# Reviewing a minibinder against HprK-related kinase A

The target was HprK-related kinase A from Pseudomonadota, and the sequence used may represent one domain of the protein.

Target sequence: MRRLDYRLLDLGAARIAVTSPILKFQEQLDFIYGRRSDNDAGFFADIRVALWPGPAWRLGRRQVALWSEGVRPFEPYPLHGALPLFEWGSNWLLAQRLNAYLLLHAGVLARGEHALILPAAPGSGKSTLTCALHLAGWRFLSDEFGVVDPESGHVRPLLKPAALKNRSIDVIGGLPGAVLGPVFPKTRKGDVAHFVPNPASIADRHRTATPRLVIFPRYRDGAPLRSNTLSTAEAAMRLGLNSFNYRSLGPIGFHAVTRLARSVKACELEYGDLGAAIDHIEHLFVAAP

The site was a largely helical surface that included A233, M237, L241 and F254, with the positively charged R247 and R262 alongside. Target loops contributed A121, P122 and F244.

Starting binder, 63 residues: MKFFFNLSPEELKEFYKDMLELADEFLSPSSKKGNKSLDEEEREFLEEVKEFLKKQIKLLDKK

The two are predicted to dock like this:
Amino acid sequence: MRRLDYRLLDLGAARIAVTSPILKFQEQLDFIYGRRSDNDAGFFADIRVALWPGPAWRLGRRQVALWSEGVRPFEPYPLHGALPLFEWGSNWLLAQRLNAYLLLHAGVLARGEHALILPAAPGSGKSTLTCALHLAGWRFLSDEFGVVDPESGHVRPLLKPAALKNRSIDVIGGLPGAVLGPVFPKTRKGDVAHFVPNPASIADRHRTATPRLVIFPRYRDGAPLRSNTLSTAEAAMRLGLNSFNYRSLGPIGFHAVTRLARSVKACELEYGDLGAAIDHIEHLFVAAP
Amino acid sequence: MKFFFNLSPEELKEFYKDMLELADEFLSPSSKKGNKSLDEEEREFLEEVKEFLKKQIKLLDKK
């Protein structure tokens, strides 16, 4: 018999069941994800996560641990950082559980029925660009994971917040319409705040999109705008490299990556000015076949 | 989970070789992975992928 009250977070491509006795964490979840029904009438969840406080006997250093299915995969974290731990931990668990999809390290947005995919390494400006495009009118699909169905080639939304770090917090927070959660200073990844997608994108979390344009962004302070079209072969290689699970998918992953590369226009884009990058992406997207 | 941006040159070469092997498997006429014959555009594309990957491997071997 279970006594734990789990909240179900329906993200589109995945469902997270989460429980915690930590009231501040629950309030932060409400802000970031909105209230969800605690309906446990047999609803499926891809992962089940508990954020539980550690023993108080550690003088002045209250901690929180993330548990999933009886296992603690990470070291405990400071109690006030429960939300960052949840976001980081749930991303790690989802990357392993969503093994039927090609998972790109990419931001994903849409206009109409077509997707823009922004694969990139951490620190490339990807999350900043993703959030800025969303605030410029693009539907938000995801930031950490581009979820590609290998059978259809369609992208499924994964409506988690985008994590913004350090200077990106102020850059995005200064834009009209930005909704950010609290700032968590001096985390293991620097200062972090969580960008909340707009209600329309959340409502559309089950509406897939067909990839049209892949942009490999590279922010560099002071850089002039430079855009280069990539060959389909190079795009396929880079998509495979920017995947969490390409290698573990074997032939399915290869087919998914090569199909994606053949179905899109692919460019690399170096920029120092966010507005110029957005304008250029808009033009490329309209022109893409 | 290790991201591609942290791969050593040797690990990156292994990635390219794995991708090249898969391209060869899809091009193989005896493979059950391809239930349907490849059309000429698909075959030409997979050959381009192979050539691109071979070039990347050679660039890594220069070090």

The binder laid its N-terminal loop against the target's loops, its first helix across L241, Y246 and F254, and its second helix along A233, M237 and R262. All structures and effects on binding described here came from computational prediction, and none was measured in a laboratory. Every mutation was in the binder, and each variant was built from and compared with the running best.

## 1. F4I and E42Q

F4I with E42Q was predicted to weaken binding severely. Binder loop residue F4 had rested against the target's A121, L241 and N242, while E42, in the second helix, had formed a salt bridge with R262. Isoleucine changes the shape of the hydrophobic side chain, and glutamine removes the negative charge. The variant could not be placed reliably on the target, so its contacts could not show which change mattered. The starting design remained the running best.

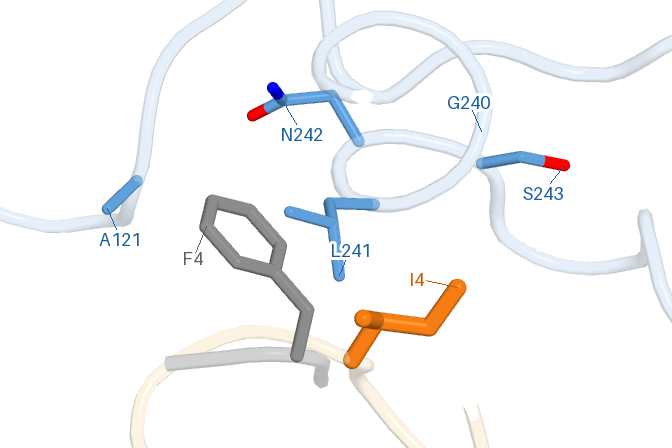
F4I is shown near target residues A121, L241 and N242, with the old side chain gray, the new one orange and the target's residues blue. The close-ups each come from a single predicted structure, whose polar contacts are dashed; the text counts only contacts that most of the models share.

## 2. D18T, L22F and E42Q

The variant carrying D18T, L22F and E42Q was expected to be a far weaker binder. In the first helix, D18 had paired with the target's R247, and L22 had lain against G250, P251 and F254. The mutations removed the acidic partners of both R247 and R262 and added bulk at position 22. No dependable pose emerged, and the variant was dropped. Its sharing of E42Q with the previous variant cast suspicion on that mutation without isolating it.

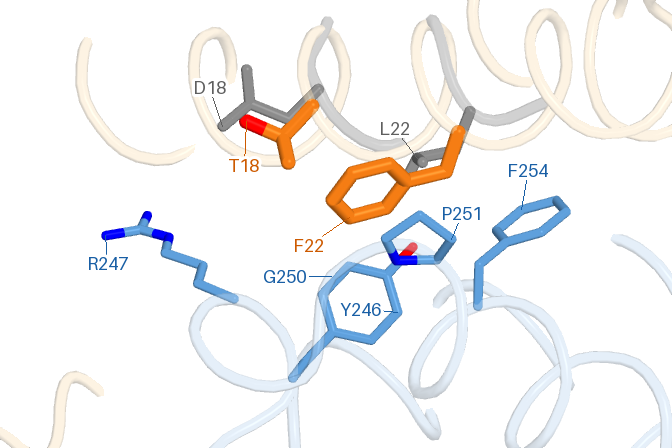
L22F and D18T are shown beside target residues R247, G250, P251 and F254.

## 3. F26M, E42N and Q56K

Together, F26M, E42N and Q56K were predicted to weaken binding sharply. The binder's F26, in the first helix, had covered target residues P251, F254 and H255, whereas Q56, in the second, had only grazed M237. The variant's position on the target was uncertain, and it was set aside. Asparagine, like glutamine, cannot form a salt bridge with R262, which offered a common explanation for the results so far, although the accompanying mutations could also have contributed.

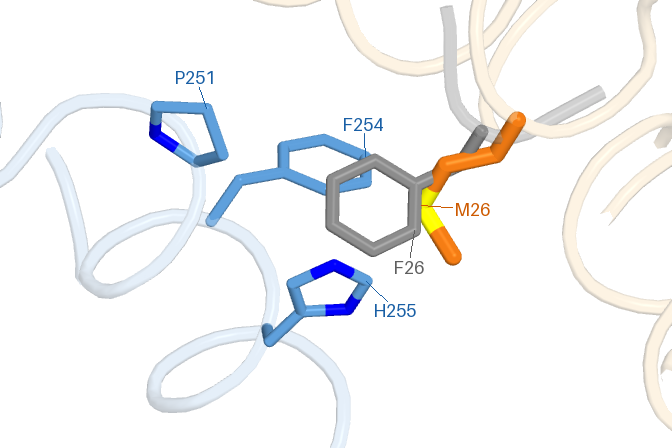
F26M is shown with target residues P251, F254 and H255.

## 4. V49R and Q56E

A much weaker binder was expected from V49R and Q56E, and neither was kept. V49, in the binder's second helix, had sat against the target's small, nonpolar A233. A long, charged arginine probably suited that spot poorly. This remained an inference, since no convincing complex was predicted and Q56E had also introduced a charge near the target's M237.

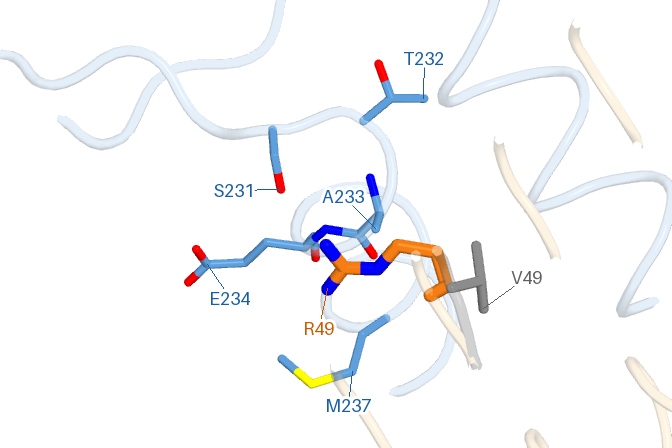
V49R, with the variant laid onto the earlier design's pose, is shown near target residues T232, A233, E234 and M237.

## 5. F3G, Y16R and A23H

Combining F3G, Y16R and A23H was predicted to weaken binding greatly. Binder loop residue F3 had touched the target's H105 and F244, and in the first helix Y16 had met M237 and A23 had met F254. The mutations stripped a ring from the loop, put a charge against methionine and enlarged a small side chain facing phenylalanine. Any of these might have disrupted packing, but without a trustworthy pose they could not be told apart. The starting design stayed in place.

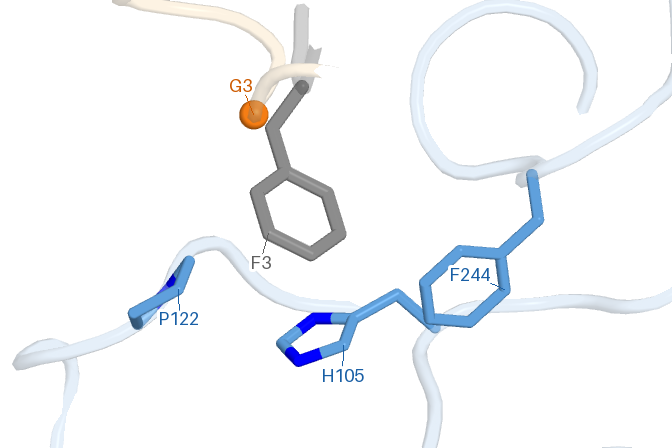
F3G, with the variant laid onto the earlier design's pose, is shown beside target residues H105, P122 and F244.

## 6. Y16F and L22H

Y16F and L22H, both in the first helix, were predicted to strengthen binding. Without the tyrosine hydroxyl, F16 kept its contact with the target's M237 and also reached L241, a plausible benefit on such a nonpolar patch. H22 met G250, P251 and F254, as leucine had. Elsewhere, the binder's D18 gained packing against R247, while M19 lost touch with F254 and F26 with H255. Neither mutation could be credited alone, and both were carried into the new running best.

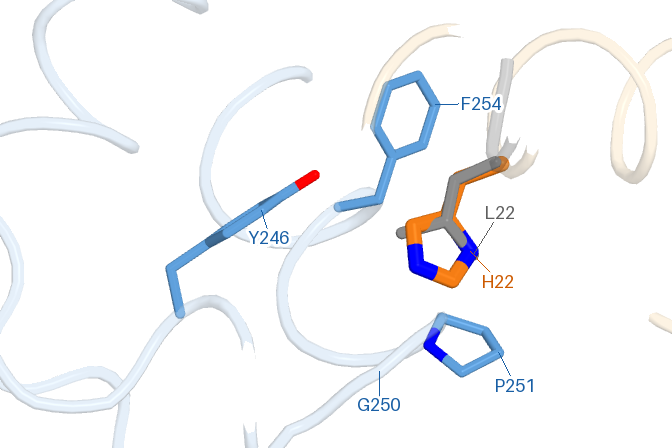
L22H is shown against target residues Y246, G250, P251 and F254.

## 7. F3K and Q56N

With F3K and Q56N, the design was expected to be a weaker binder. In the running best, the binder's F3 lay against F244 and Q56 against M237. K3 found no stable partner, and the shorter N56 only brushed M237. The neighboring F4 traded A121 and L241 for F244, and D18 lost its salt bridge to R247. New contacts from F5 to H105 and from M19 to F254 apparently did not compensate. The rearranged loop may have been part of the cost, and the variant was discarded.

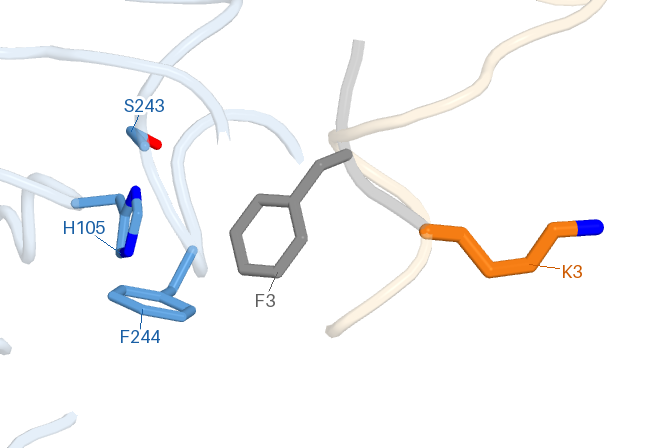
F3K is shown near target residues H105, S243 and F244.

## 8. F5T, V49L and F52V

The combination of F5T, V49L and F52V was predicted to strengthen binding. In the second helix, the longer L49 retained the target's A233 and extended to F254, while the smaller V52 kept M237 but gave up A233 and E234. In the loop, T5 only skimmed A121 and P122, where phenylalanine had packed.

The binder's M19 regained F254, F45 reached A233, and E42 recovered a salt bridge with R262 that the running best had lacked. Redistributing hydrophobic bulk may have seated the second helix better, though no mutation was tested alone. This variant became the running best.

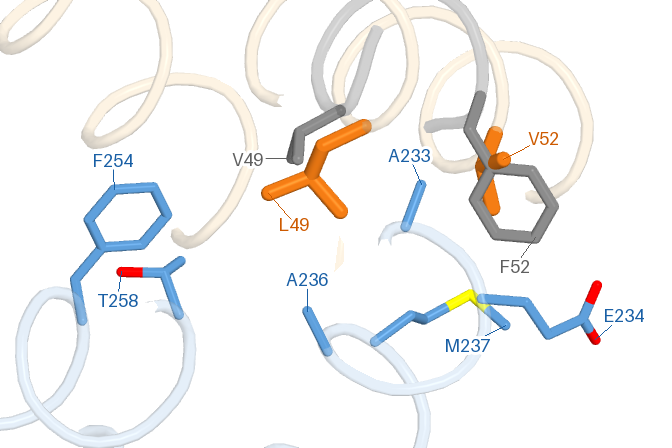
F52V and V49L are shown with target residues A233, E234, M237 and F254.

## 9. F3K and E48D

F3K with E48D left predicted binding about the same. By this stage the binder's F3 only brushed the target's S243, so little was lost when K3 made no lasting contact. In the second helix, D48 stayed at the fringe of A233, as E48 had, and loop residue F4 picked up R238. Both mutated positions appeared peripheral, and the running best was retained.

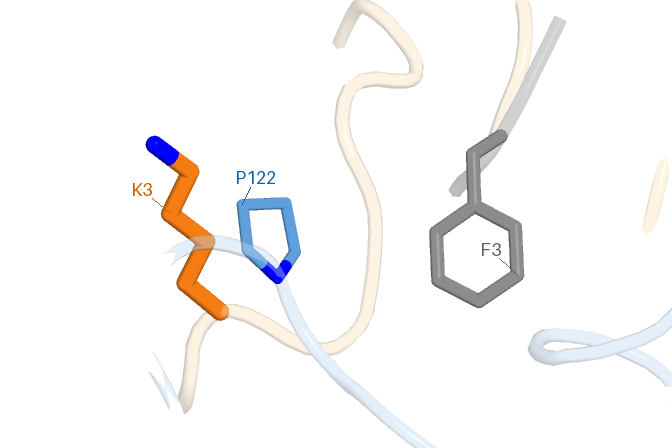
F3K, with the old binder laid onto the new pose, is shown near target residue P122.

## 10. F3V, F15H and F45Y

Binding was predicted to weaken with F3V, F15H and F45Y. In the first helix, F15 had spanned the target's G240, L241, Y246 and R247, and the smaller, more polar H15 no longer reached R247. In the second helix, Y45 preserved the phenylalanine's contacts with T232, A233, A236, T258 and R262 and added a hydrogen bond to T258. V3 had no consistent partner. Position 15 seemed the likeliest source of the loss, although burying a hydroxyl can cost more than its hydrogen bond repays. None of the mutations was kept.

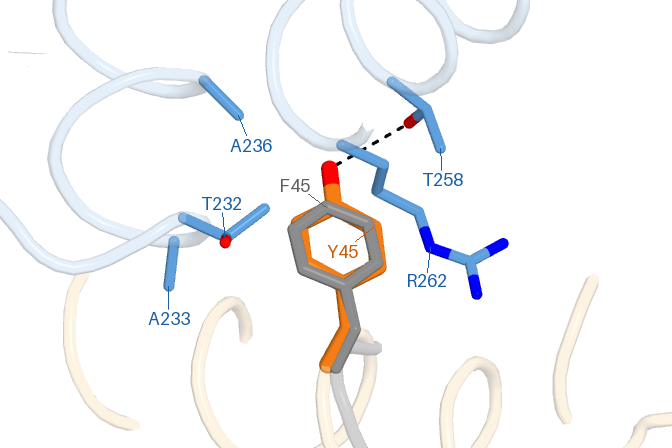
F45Y is shown among target residues T232, A233, A236, T258 and R262.

## 11. F3K, E14A and Q56N

The variant with F3K, E14A and Q56N was expected to bind about as well as the running best, and did not replace it. K3 formed a salt bridge with the target's E268, A14 in the first helix remained marginal to R247, and N56 kept the contact with M237. The binder's F4 again reached R238. F3K and Q56N had been unfavorable in variant 7, so their effect seemed to depend on the surrounding sequence, including whether F3 had a packing role to lose.

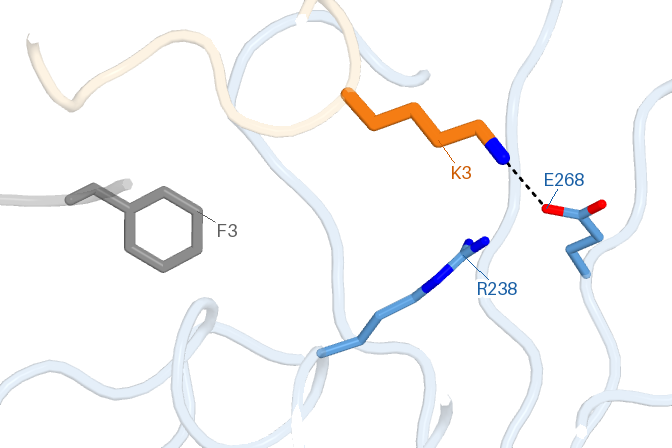
F3K, with the old binder laid onto the new pose, is shown with target residues R238 and E268.

## 12. D18N, E41I and E48F

No appreciable change in binding was predicted for D18N, E41I and E48F. D18 had only light contact with the target's Y246 and R247 in the running best, and neutral N18 packed against R247, suggesting that the charge was dispensable here. In the second helix, I41 grazed R262 as glutamate had, while F48 settled onto A233. The binder's F3 gained M237, R238 and L241, but F45 lost A236. The added hydrophobic contact brought no net benefit, and the running best stood.

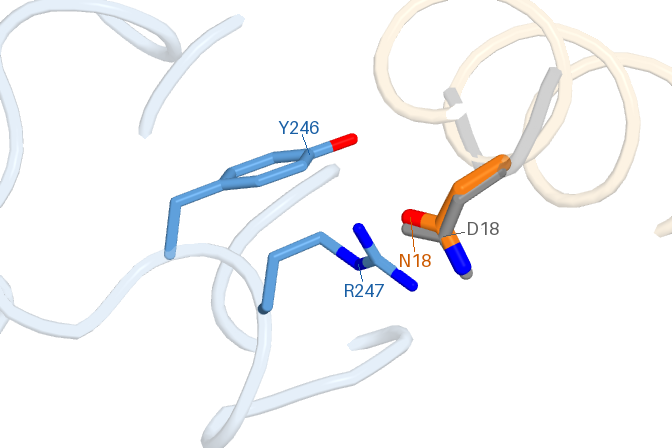
D18N is shown beside target residues Y246 and R247.

## 13. F26N, F45V and L53Q

F26N, F45V and L53Q were expected to make a far weaker binder. N26 lost the hold that phenylalanine had on the target's F254. In the second helix, V45 kept T232, T258 and R262 but fell short of A233 and A236, and polar Q53 hardly reached M237, which leucine had covered.

The binder also shifted, with M19 leaving F254 and H22 exchanging P251 and F254 for R247. F4 gained R238 and L12 gained L241, but thinning the hydrophobic face of both helices probably outweighed these additions. The variant was rejected.

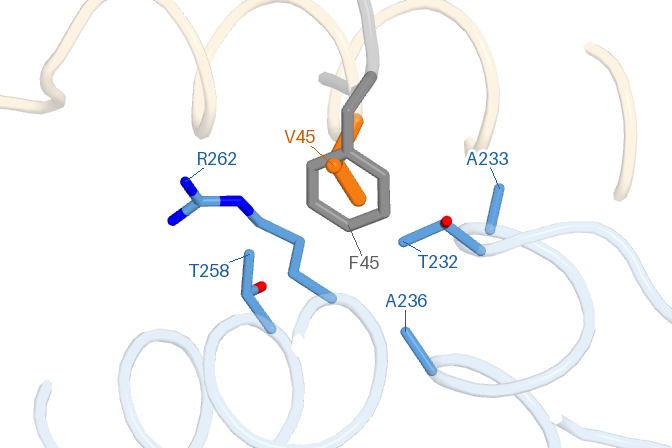
F45V is shown among target residues T232, A233, A236, T258 and R262.

## 14. F15H and E48G

F15H paired with E48G was predicted to weaken binding, and the pair was not adopted. H15 retained the target's L241 and Y246 but lost G240 and R247, while G48 was as marginal to A233 as glutamate had been. Both variants containing F15H had now lost the R247 contact and fared worse, which pointed to a preference for phenylalanine at position 15. Glycine might also have destabilized the second helix.

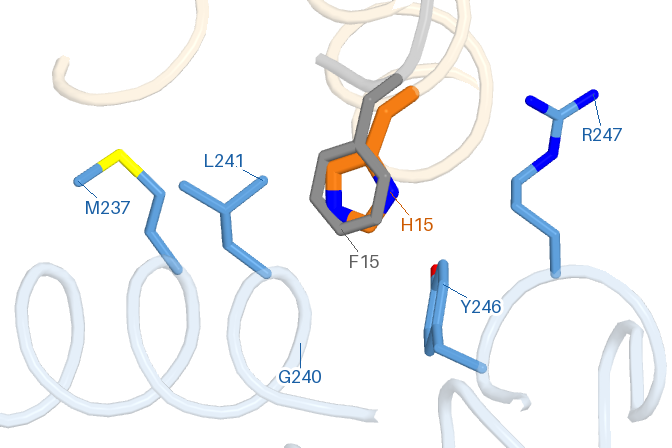
F15H is shown with target residues G240, L241, Y246 and R247.

## 15. F3K, F4P and F26N

Predicted binding was essentially unchanged by F3K, F4P and F26N. K3 formed a salt bridge with the target's E144 but came close to the like-charged K189. P4 kept N242 and exchanged A121 and L241 for H105, S243 and F244, while the binder's T5 packed against P122. The loop thus seemed able to find another arrangement. N26 maintained contact with F254 this time, suggesting that the large loss in variant 13 owed more to F45V, L53Q or the combination than to F26N alone. The running best was unchanged.

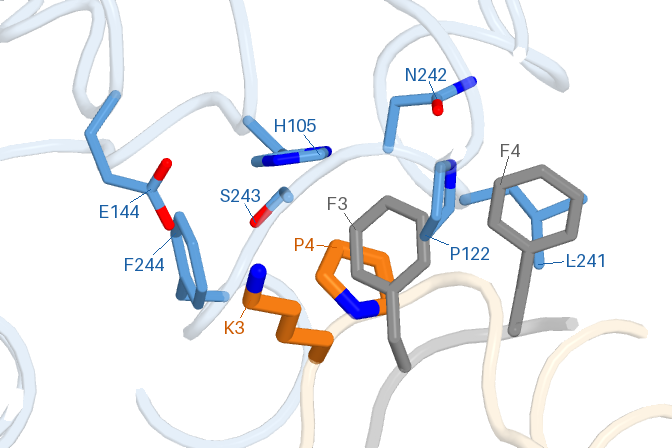
F4P and F3K are shown near target residues H105, E144, N242, S243 and F244.

## The best design and what the target wants

The best design overall was variant 8, which carried F5T, Y16F, L22H, V49L and F52V. Its interface was confidently modelled, and it was expected to be a stronger binder than the starting design.

Final sequence: MKFFTNLSPEELKEFFKDMLEHADEFLSPSSKKGNKSLDEEEREFLEELKEVLKKQIKLLDKK

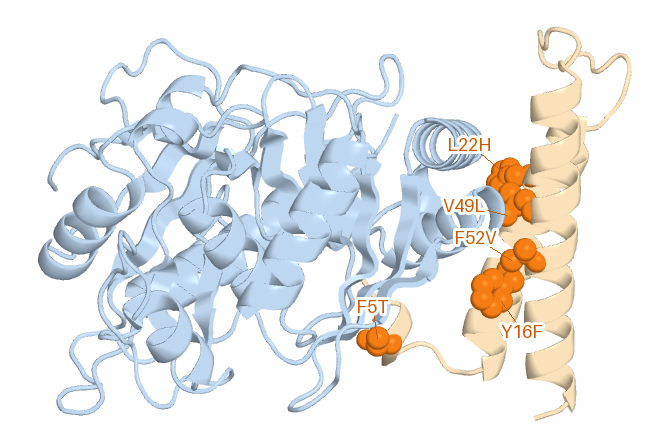
The final complex is shown with the target pale blue, the binder pale orange and the side chains that differ from the start as orange spheres.

The predictions favored a mostly hydrophobic face on both binder helices, centered on the target's M237, L241 and F254. In the first helix, that meant phenylalanine at 15 against G240, L241, Y246 and R247, phenylalanine at 16 against M237 and L241, and M19, H22 and a small A23 around F254. In the second, it meant a large ring at 45 spanning T232, A233, A236 and T258, leucine at 49 linking A233 to F254, and aliphatic V52 and L53 on M237. An acidic residue at 42 facing R262 looked worth keeping, since every variant without it had far weaker predicted binding.

Binder positions 3, 14, 18, 26, 41, 48 and 56 accepted some substitutions in the final design, and position 4 accepted proline, but extra salt bridges or packing there gave no predicted gain. Because mutations were always made in groups, these preferences remained inferences. The predictions argued against arginine at 16 or 49, histidine at 15 or 23, neutralizing E42, and shrinking F45 while making L53 polar.